The target is the Anaphase-promoting complex subunit 4 WD40 domain-containing protein from Aspergillus.

Target sequence: MAVSPDGDGVLAAGTFSRHVGLYDSNGTGQSLGTFSIARTEADRYIGGRGVTQLVWSPCGRYLYIAERKSDGVLIYDIRVTGQLLGWLEGRNAITNQRMKIDIVPTRQGESHEIWAGGTDGYMRLWRDPVSSAGPRKPAWEWKVHDGEQQLSINIEAKYAYTL

Starting minibinder sequence: MSKDEEAKEIYEMFKEMVDRFDYAAENGVSKSLRRNVYEFIKSLFRKFKKIGTKPEFKDLEKEMEALLKEVKRAIQ

Here is the predicted structure of the unmutated complex.
């Protein structure tokens, strides 16, 4: 479960059956809606077998959804309930218990980055993941203990090399 | 890529990651993320020392060592 950070207090709760419910007043209020996250185009790229983590964007508009047996993270725009905005693609999200998502706001405060560790010993960073619809590959990944890294000058170039 | 170009890229990456560490710490990012960033910063310094052996890199190495010590104190 996760509560929106923007002061409205919307609680998001996910299920192993691939549903997300939204609730008002930090979960003490009425249901604002439920939607399925199953059978989207993201399934072919990242899979997923049930919600394990929910994280709100800093502005409270976007919900990041991690699942069991997923190589990525789903992104939903809460203003458009039930519609997938895009997804983060990556590797080694097969067991999500080790993939913690941290949100780092940009210095200008207009957007944010997503940082996550993988089970392969890498950290990965996705830049501006809600700036447009569709998939996002890591902009940067690095092996924590070896100093090895794969830099991307832009998302399109990284997308080409990470498939 | 020449070793000189690689050393400069490592230095630039080191500086960016120190800046990101400082910003992440100011914004309350998790201790596990901060420690992972520190370990990566440390590994970049080790790589730089292996390949940045020319005299013109010595001032950069001293700067990096000082910054790494500051980052290490900040994760305690």
């Amino acid at each position: 479960m996760a509560v929106s950070p923007d002061g409205d207090g919307v609680l998001a709760a996910g299920t192993f059956s691939r549903h997300v419910g939204l609730y008002d007043s930090n979960g003490t209020g009425q249901s604002l809606g439920t939607f399925s996250i199953a059978r989207t185009e993201a399934d072919r790229y990242i899979g997923g077998r049930g919600v394990t983590q929910l994280v709100w964007s800093p502005c409270g508009r976007y919900l990041y959804i991690a699942e069991r047996k997923s190589d990525g993270v789903l992104i939903y725009d809460i203003r458009v309930t039930g519609q997938l905005l895009g997804w983060l693609e990556g590797r080694n999200a097969i067991t999500n218990q080790r993939m913690k998502i941290d949100i780092v706001p940009t210095r200008q405060g207009e957007s944010h980055e997503i940082w996550a560790g993988g089970t392969d010993g890498y950290m990965r960073l996705w830049r501006d993941p809600v700036s447009s619809a569709g998939p996002r590959k890591p902009a940067w990944e690095w092996k924590v203990h070896d100093g090895e890294q794969q830099l991307s000058i832009n998302i399109e170039a990284k997308y080409a090399y990470t498939l | 890529m020449s070793k000189d170009e690689e050393a400069k890229e490592i230095y630039e990456m080191f500086k960016e990651m120190v800046d990101r560490f400082d910003y992440a710490a100011e914004n309350g990012v998790s201790k596990s993320l901060r420690r992972n960033v520190y370990e990566f910063i440390k590994s970049l310094f080790r790589k730089f020392k292996k390949i940045g052996t020319k005299p013109e890199f010595k001032d950069l190495e001293k700067e990096m060592e000082a910054l790494l010590k500051e980052v290490k104190r900040a994760i305690q």

Every structure and binding effect here is predicted by computation, not measured by experiment.

## Candidate 1

Met13, in the binder's first helix, packs against the target's Trp140 and Gln149. What does the replacement M13Q do?

Prediction: The candidate ranks better than the start and becomes the working design. Gln13 trades that packing for a hydrogen bond to target Gln149, suggesting that this spot suits a polar side chain of similar length.

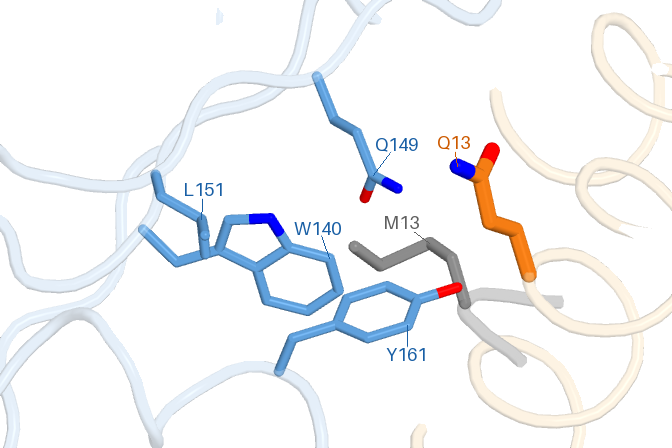
M13Q near target Trp140 and Gln149, with the old side chain gray, the new one orange and target residues blue. Here and below, any dashes link polar atoms that lie close in one sampled model; the description keeps to bonds found in a majority of the models.

## Candidate 2

Binder Glu16 only grazes target Tyr161 and Thr162. Lys47, in the second helix, hydrogen-bonds to the backbone of target Gly147 and forms a salt bridge with Glu148. How do E16F and K47L fare together?

Prediction: They rank far worse and are dropped. No reliable bound arrangement emerges, so new contacts are unknown. Leucine cannot make lysine's polar interactions, but either replacement could be responsible.

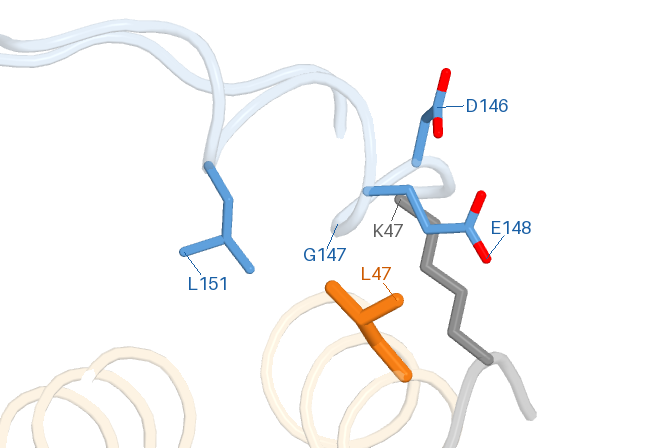
K47L near target Gly147 and Glu148.

## Candidate 3

Binder Tyr23 lies along target Val104 to Arg107, hydrogen-bonding to the backbone. Phe40 packs on target Trp142, Val144 and Gly147 and shares a backbone hydrogen bond with Val144. Ile10 and Lys50 have no lasting target contacts. What follows from I10A, Y23L, F40I and K50R?

Prediction: The set is computed to be favorable and is carried forward. The binder shifts, placing Leu23 against target Thr106 and Arg107, and Ile40 against Trp115, Trp142 and Val144. Ala10 and Arg50 make no steady contact. Smaller hydrophobic side chains may seat the helices better, though no single replacement can be credited.

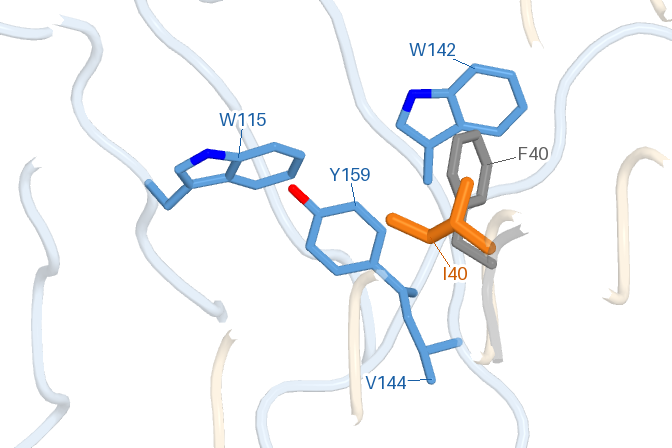
F40I near target Trp115, Trp142 and Val144, with the old binder laid onto the new pose.

## Candidate 4

Ser30, in the binder's loop, hydrogen-bonds to target Lys100 and Asp102, while Ser43 has no steady partner. What happens with S30V and S43F?

Prediction: The pair is predicted to destabilize the complex greatly and is discarded. The binder moves, Phe43 meets target Ile155, and Val30 holds only a backbone hydrogen bond to Asp102. Losing a hydroxyl beside charged residues may hurt, as may the bulk added at position 43.

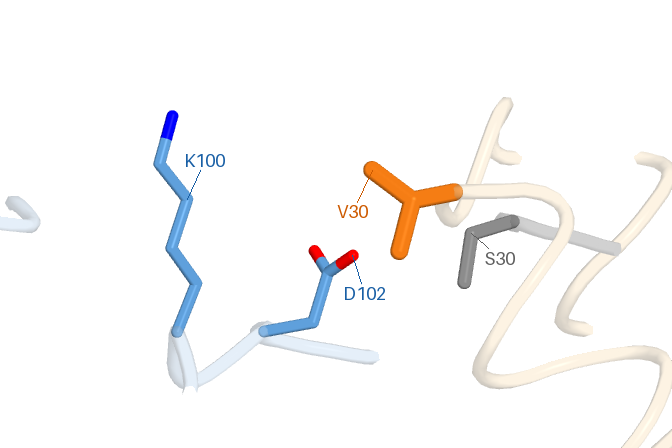
S30V near target Lys100 and Asp102.

## Candidate 5

Binder Glu16 now lacks a steady contact, and Leu23 touches target Thr106 and Arg107. How does E16M with L23I compare?

Prediction: This candidate ranks better and becomes the working design. In a shifted pose, Met16 packs on target Trp140 and Trp142, and Ile23 on Val104, Pro105 and Arg107. Binder Gln13 gains hydrogen bonds to target Trp142 and Ser152. Flexible, nonpolar methionine plausibly suits the aromatic rings, although both replacements may contribute.

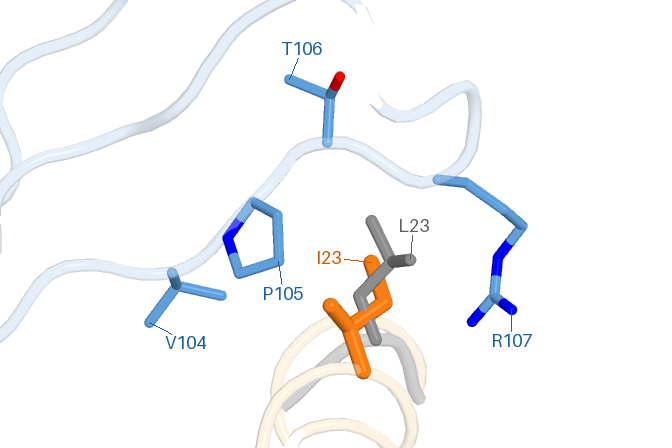
L23I near target Val104, Pro105 and Arg107.

## Candidate 6

In the first helix, Asp19 forms a salt bridge with target Arg107 and Asn27 rests on target Pro105. What is the effect of D19Q and N27I?

Prediction: The effect is computed to be strongly unfavorable, and neither is kept. Ile27 still touches Pro105, but neutral Gln19 hardly reaches Arg107. Binder Gln13 also loses its hydrogen bonds to target Trp142 and Ser152. The missing charge pair is a plausible cause, though it is not tested alone.

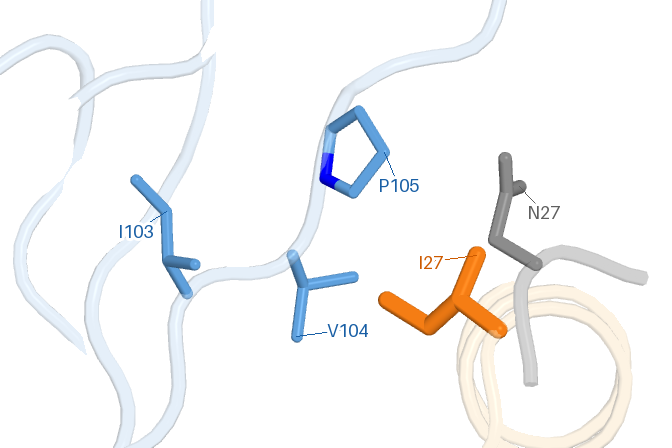
N27I near target Val104 and Pro105.

## Candidate 7

Binder Ile40 sits against target Met123 and Trp142. How does its isomer do in I40L?

Prediction: Leucine ranks far worse, so isoleucine stays. Leu40 keeps Trp142 but exchanges Met123 for target Gln149 and Leu151, while binder Gln13 and Met16 lose their interactions with Trp142. Because only the branching differs, shape appears to matter here beyond hydrophobicity.

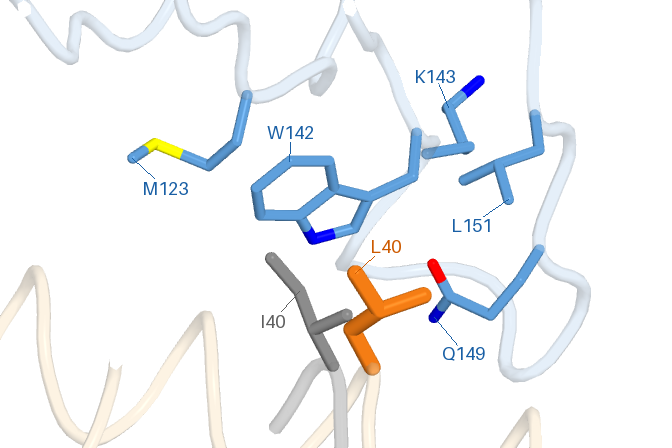
I40L near target Met123, Trp142, Gln149 and Leu151.

## Candidate 8

In the second helix, Asn36 packs on target Met123 and Val144, and Ile40 on Met123 and Trp142. What do N36W and I40V bring?

Prediction: Large destabilization is predicted, and the working design stands. Trp36 adds target Ile153 to its contacts, while Val40 touches only Trp142. The binder shifts and its Gln13 loses hydrogen bonds. The large ring may displace the helix, or valine may underfill its site.

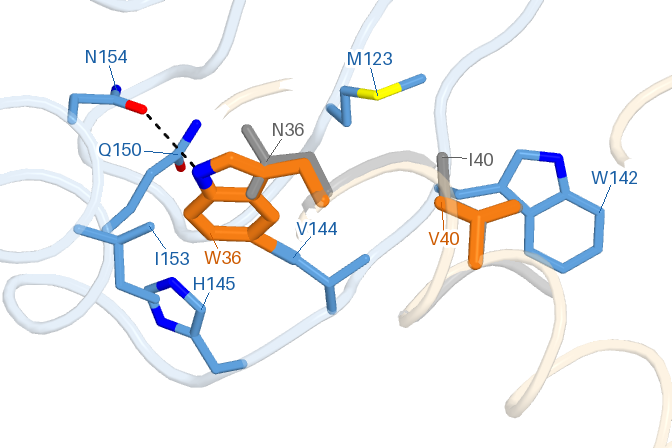
N36W and I40V near target Met123, Trp142, Val144 and Ile153, with the old binder laid onto the new pose.

## Candidate 9

Binder Ser30 hydrogen-bonds to target Asp102, and Ile40 still meets Met123 and Trp142. Where does S30N with I40W rank?

Prediction: It ranks far worse and is set aside. The binder's placement is too uncertain to assign contacts. Tryptophan may be too large for position 40, but the loop replacement could also be at fault.

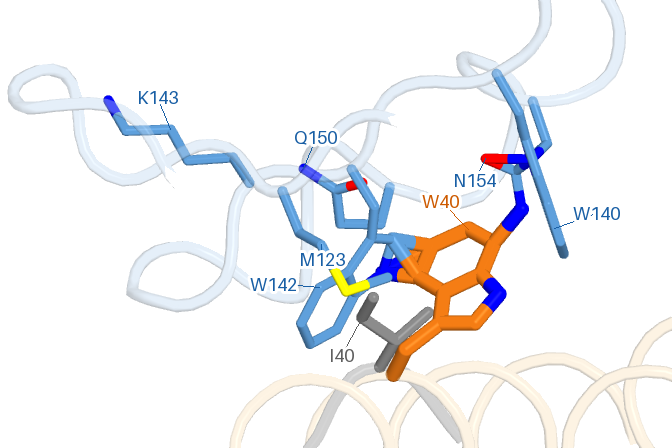
I40W near target Met123 and Trp142.

## Candidate 10

Binder Met16 covers target Trp140 and Trp142, while Arg20 pairs with target Glu113 and packs on Trp115. What comes of M16E and R20Y?

Prediction: The combination is computed to be highly unfavorable and is not adopted. Glu16 forms a salt bridge with target Arg127 and keeps Trp140, but leaves Trp142. Tyr20 hydrogen-bonds to target Glu113 and Arg127 and packs on Trp115 and Leu125. These gains apparently cannot offset losing the Glu113 salt bridge, the Trp142 packing, or both.

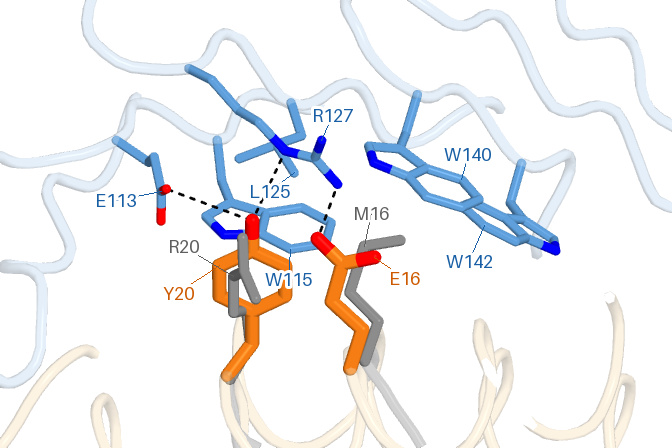
R20Y and M16E near target Glu113, Trp115, Arg127 and Trp140.

## Candidate 11

With binder Met16 spanning target Trp140 and Trp142, what does M16V do alone?

Prediction: Valine ranks worse, and methionine remains. Val16 reaches only Trp140, the pose shifts, and binder Gln13 loses its hydrogen bonds to target Trp142 and Ser152. Valine is probably too short to cover both rings, and it is also less suited to a helix.

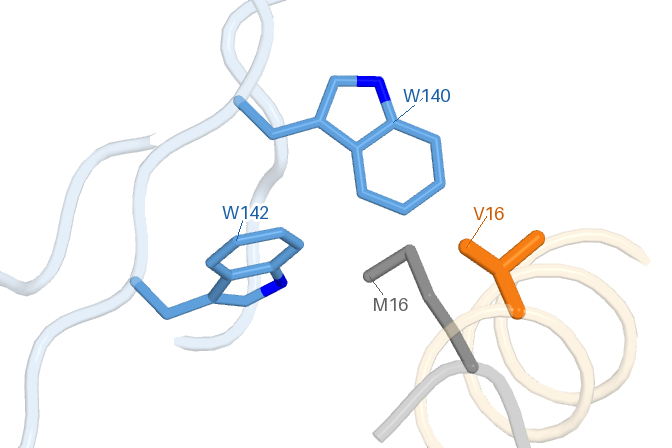
M16V near target Trp140 and Trp142.

## Candidate 12

Binder Asn36 touches target Met123 and Val144, whereas Arg46 has no consistent contact. How do N36I and R46K affect the complex?

Prediction: They are predicted to destabilize it and are left behind. The binder shifts, Ile36 retains only Met123, and Lys46 finds no partner. Isoleucine may fit this site less well than asparagine, though the two replacements are not separated.

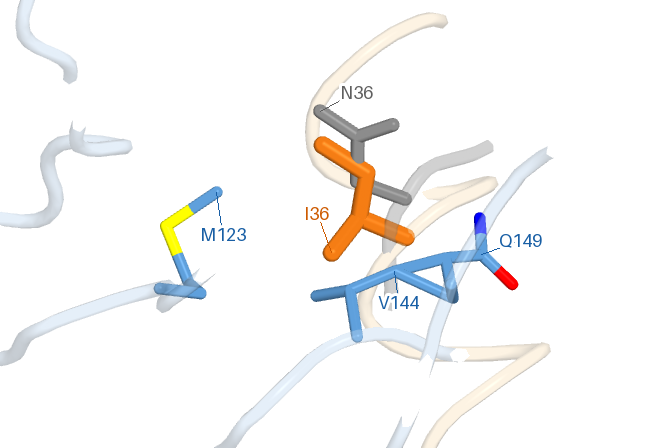
N36I near target Met123 and Val144.

## Candidate 13

Binder Glu26 makes a salt bridge with target Arg107, and Val29 in the loop packs on target Asp102 and Val104. What results from E26A and V29F?

Prediction: The result is computed to be unfavorable, leaving the working design unchanged. Ala26 has no steady contact. Phe29 spreads over target Ile103, Val104 and Pro105, while binder Asn27 loses Pro105. The ring may simply displace existing packing without repaying the lost salt bridge.

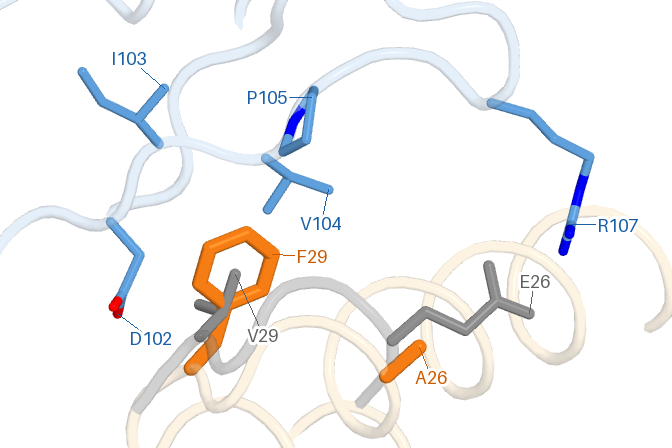
V29F and E26A near target Val104, Pro105 and Arg107.

## Candidate 14

Binder Met17 packs on target Trp115 and Trp142, and Ser43 has no lasting contact. How do M17L and S43N compare with the working design?

Prediction: The pair is predicted to stabilize the complex, and both are kept. Leu17 holds the same two rings. Asn43 hydrogen-bonds to the backbone of target Val144 and Asp146 and packs on Gln149. Binder Glu6 and Glu9 also gain contact with target Leu151. The longer amide may reach loop backbone that serine misses, although leucine could share the credit.

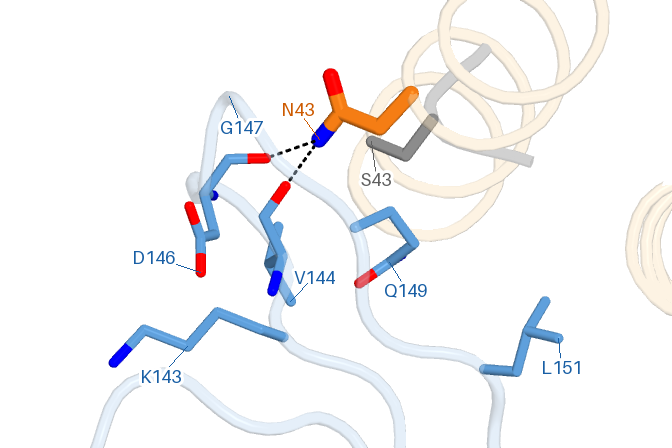
S43N near target Val144, Asp146 and Gln149.

## Candidate 15

Glu39, in the second helix, rests against target His145. What does E39Q change?

Prediction: The ranking is about the same, and the working design keeps glutamate. Gln39 packs on target Val144 instead, and binder Asn43 loses its hydrogen bond to Asp146. The negative charge here seems to matter little.

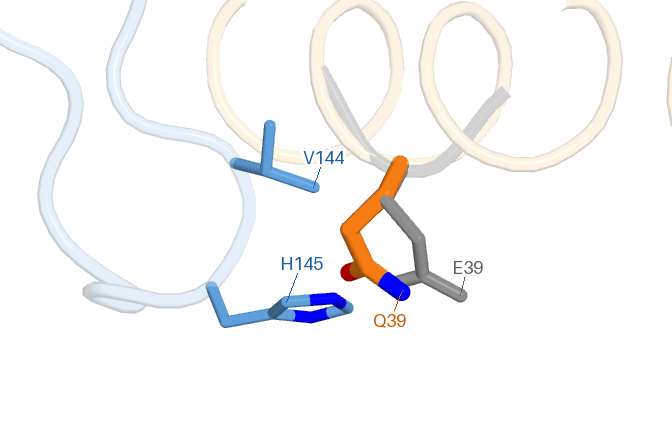
E39Q near target Val144 and His145.

## Candidate 16

Binder Ile40 now lies against target Trp142 and Val144. What is the outcome of I40Q?

Prediction: The replacement is predicted to destabilize the complex severely and is rejected. Gln40 keeps only Trp142, the binder moves, and its first helix loses contacts with target Leu151. A polar amide probably substitutes poorly for isoleucine's closely fitted hydrocarbon.

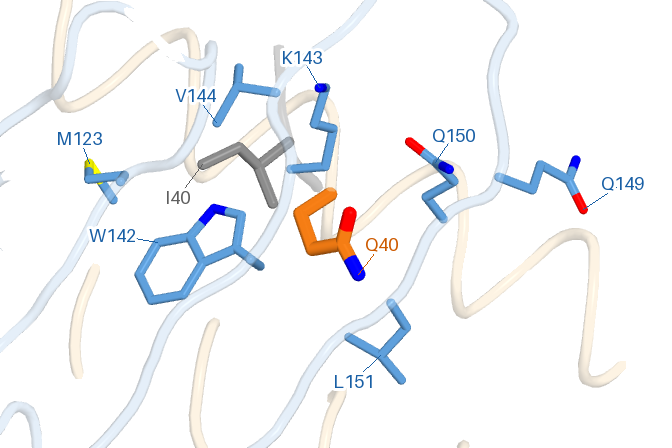
I40Q near target Trp142, Val144 and Leu151.

## Candidate 17

Binder Glu9 touches target Leu151, and Arg20 pairs with Glu113 and packs on Trp115. Binder Ile23 covers target Val104, Pro105 and Arg107, and Glu39 meets His145. How do E9I, R20Y, I23L and E39Q fare?

Prediction: Together they rank far worse and are not retained. Ile9 stays on Leu151, Leu23 loses Pro105, and Gln39 moves to target Val144. Tyr20 adds packing on target Leu125 but reduces the salt bridge to a hydrogen bond. E39Q is roughly neutral alone, so suspicion falls on the others, including R20Y, which also appears in candidate 10.

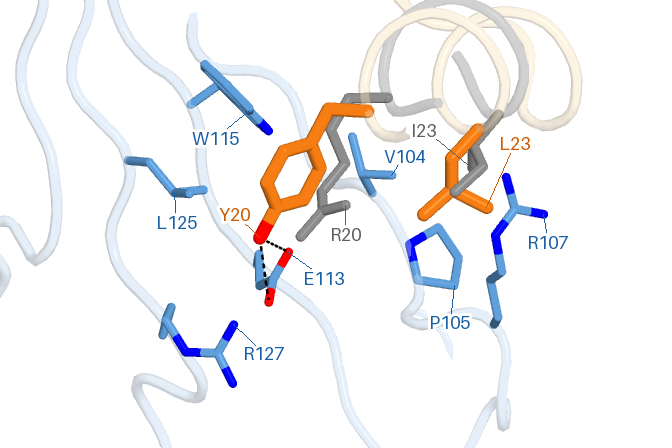
R20Y and I23L near target Pro105, Arg107, Glu113 and Trp115.

## What the predictions favor

Candidate 14 is the best overall, ranking far better than the start with a confidently predicted interface. Relative to the start, it carries I10A, M13Q, E16M, M17L, Y23I, F40I, S43N and K50R.

Final sequence: MSKDEEAKEAYEQFKMLVDRFDIAAENGVSKSLRRNVYEIIKNLFRKFKRIGTKPEFKDLEKEMEALLKEVKRAIQ

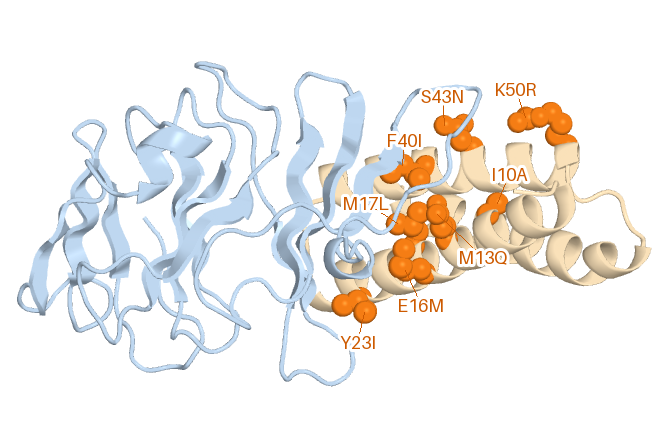
The final complex, with the target pale blue, the binder pale orange and side chains that differ from the start as orange spheres.

The predictions favor well-fitted nonpolar side chains over the target's Trp115, Trp140 and Trp142. Binder position 16 suits long, flexible methionine, 17 accepts leucine, and 40 prefers isoleucine. Binder Ile23 covers target Val104 and Pro105, and Leu33 packs on Trp115 and Met123.

Around this core, the favored design has polar partners: binder Gln13 for target Trp142 and Ser152, Asn43 for the backbone of Val144 and Asp146, Lys47 for that of Gln149, and Ser30 for Asp102. Binder Asp19 and Glu26 complement target Arg107, and binder Arg20 complements Glu113. Support for many of these choices comes from combined replacements and is therefore less certain.

The clearest things to avoid are leucine or glutamine at binder position 40 and valine at 16. More tentatively, the predictions disfavor giving up those salt bridges or introducing bulky aromatic side chains, even where they add contacts.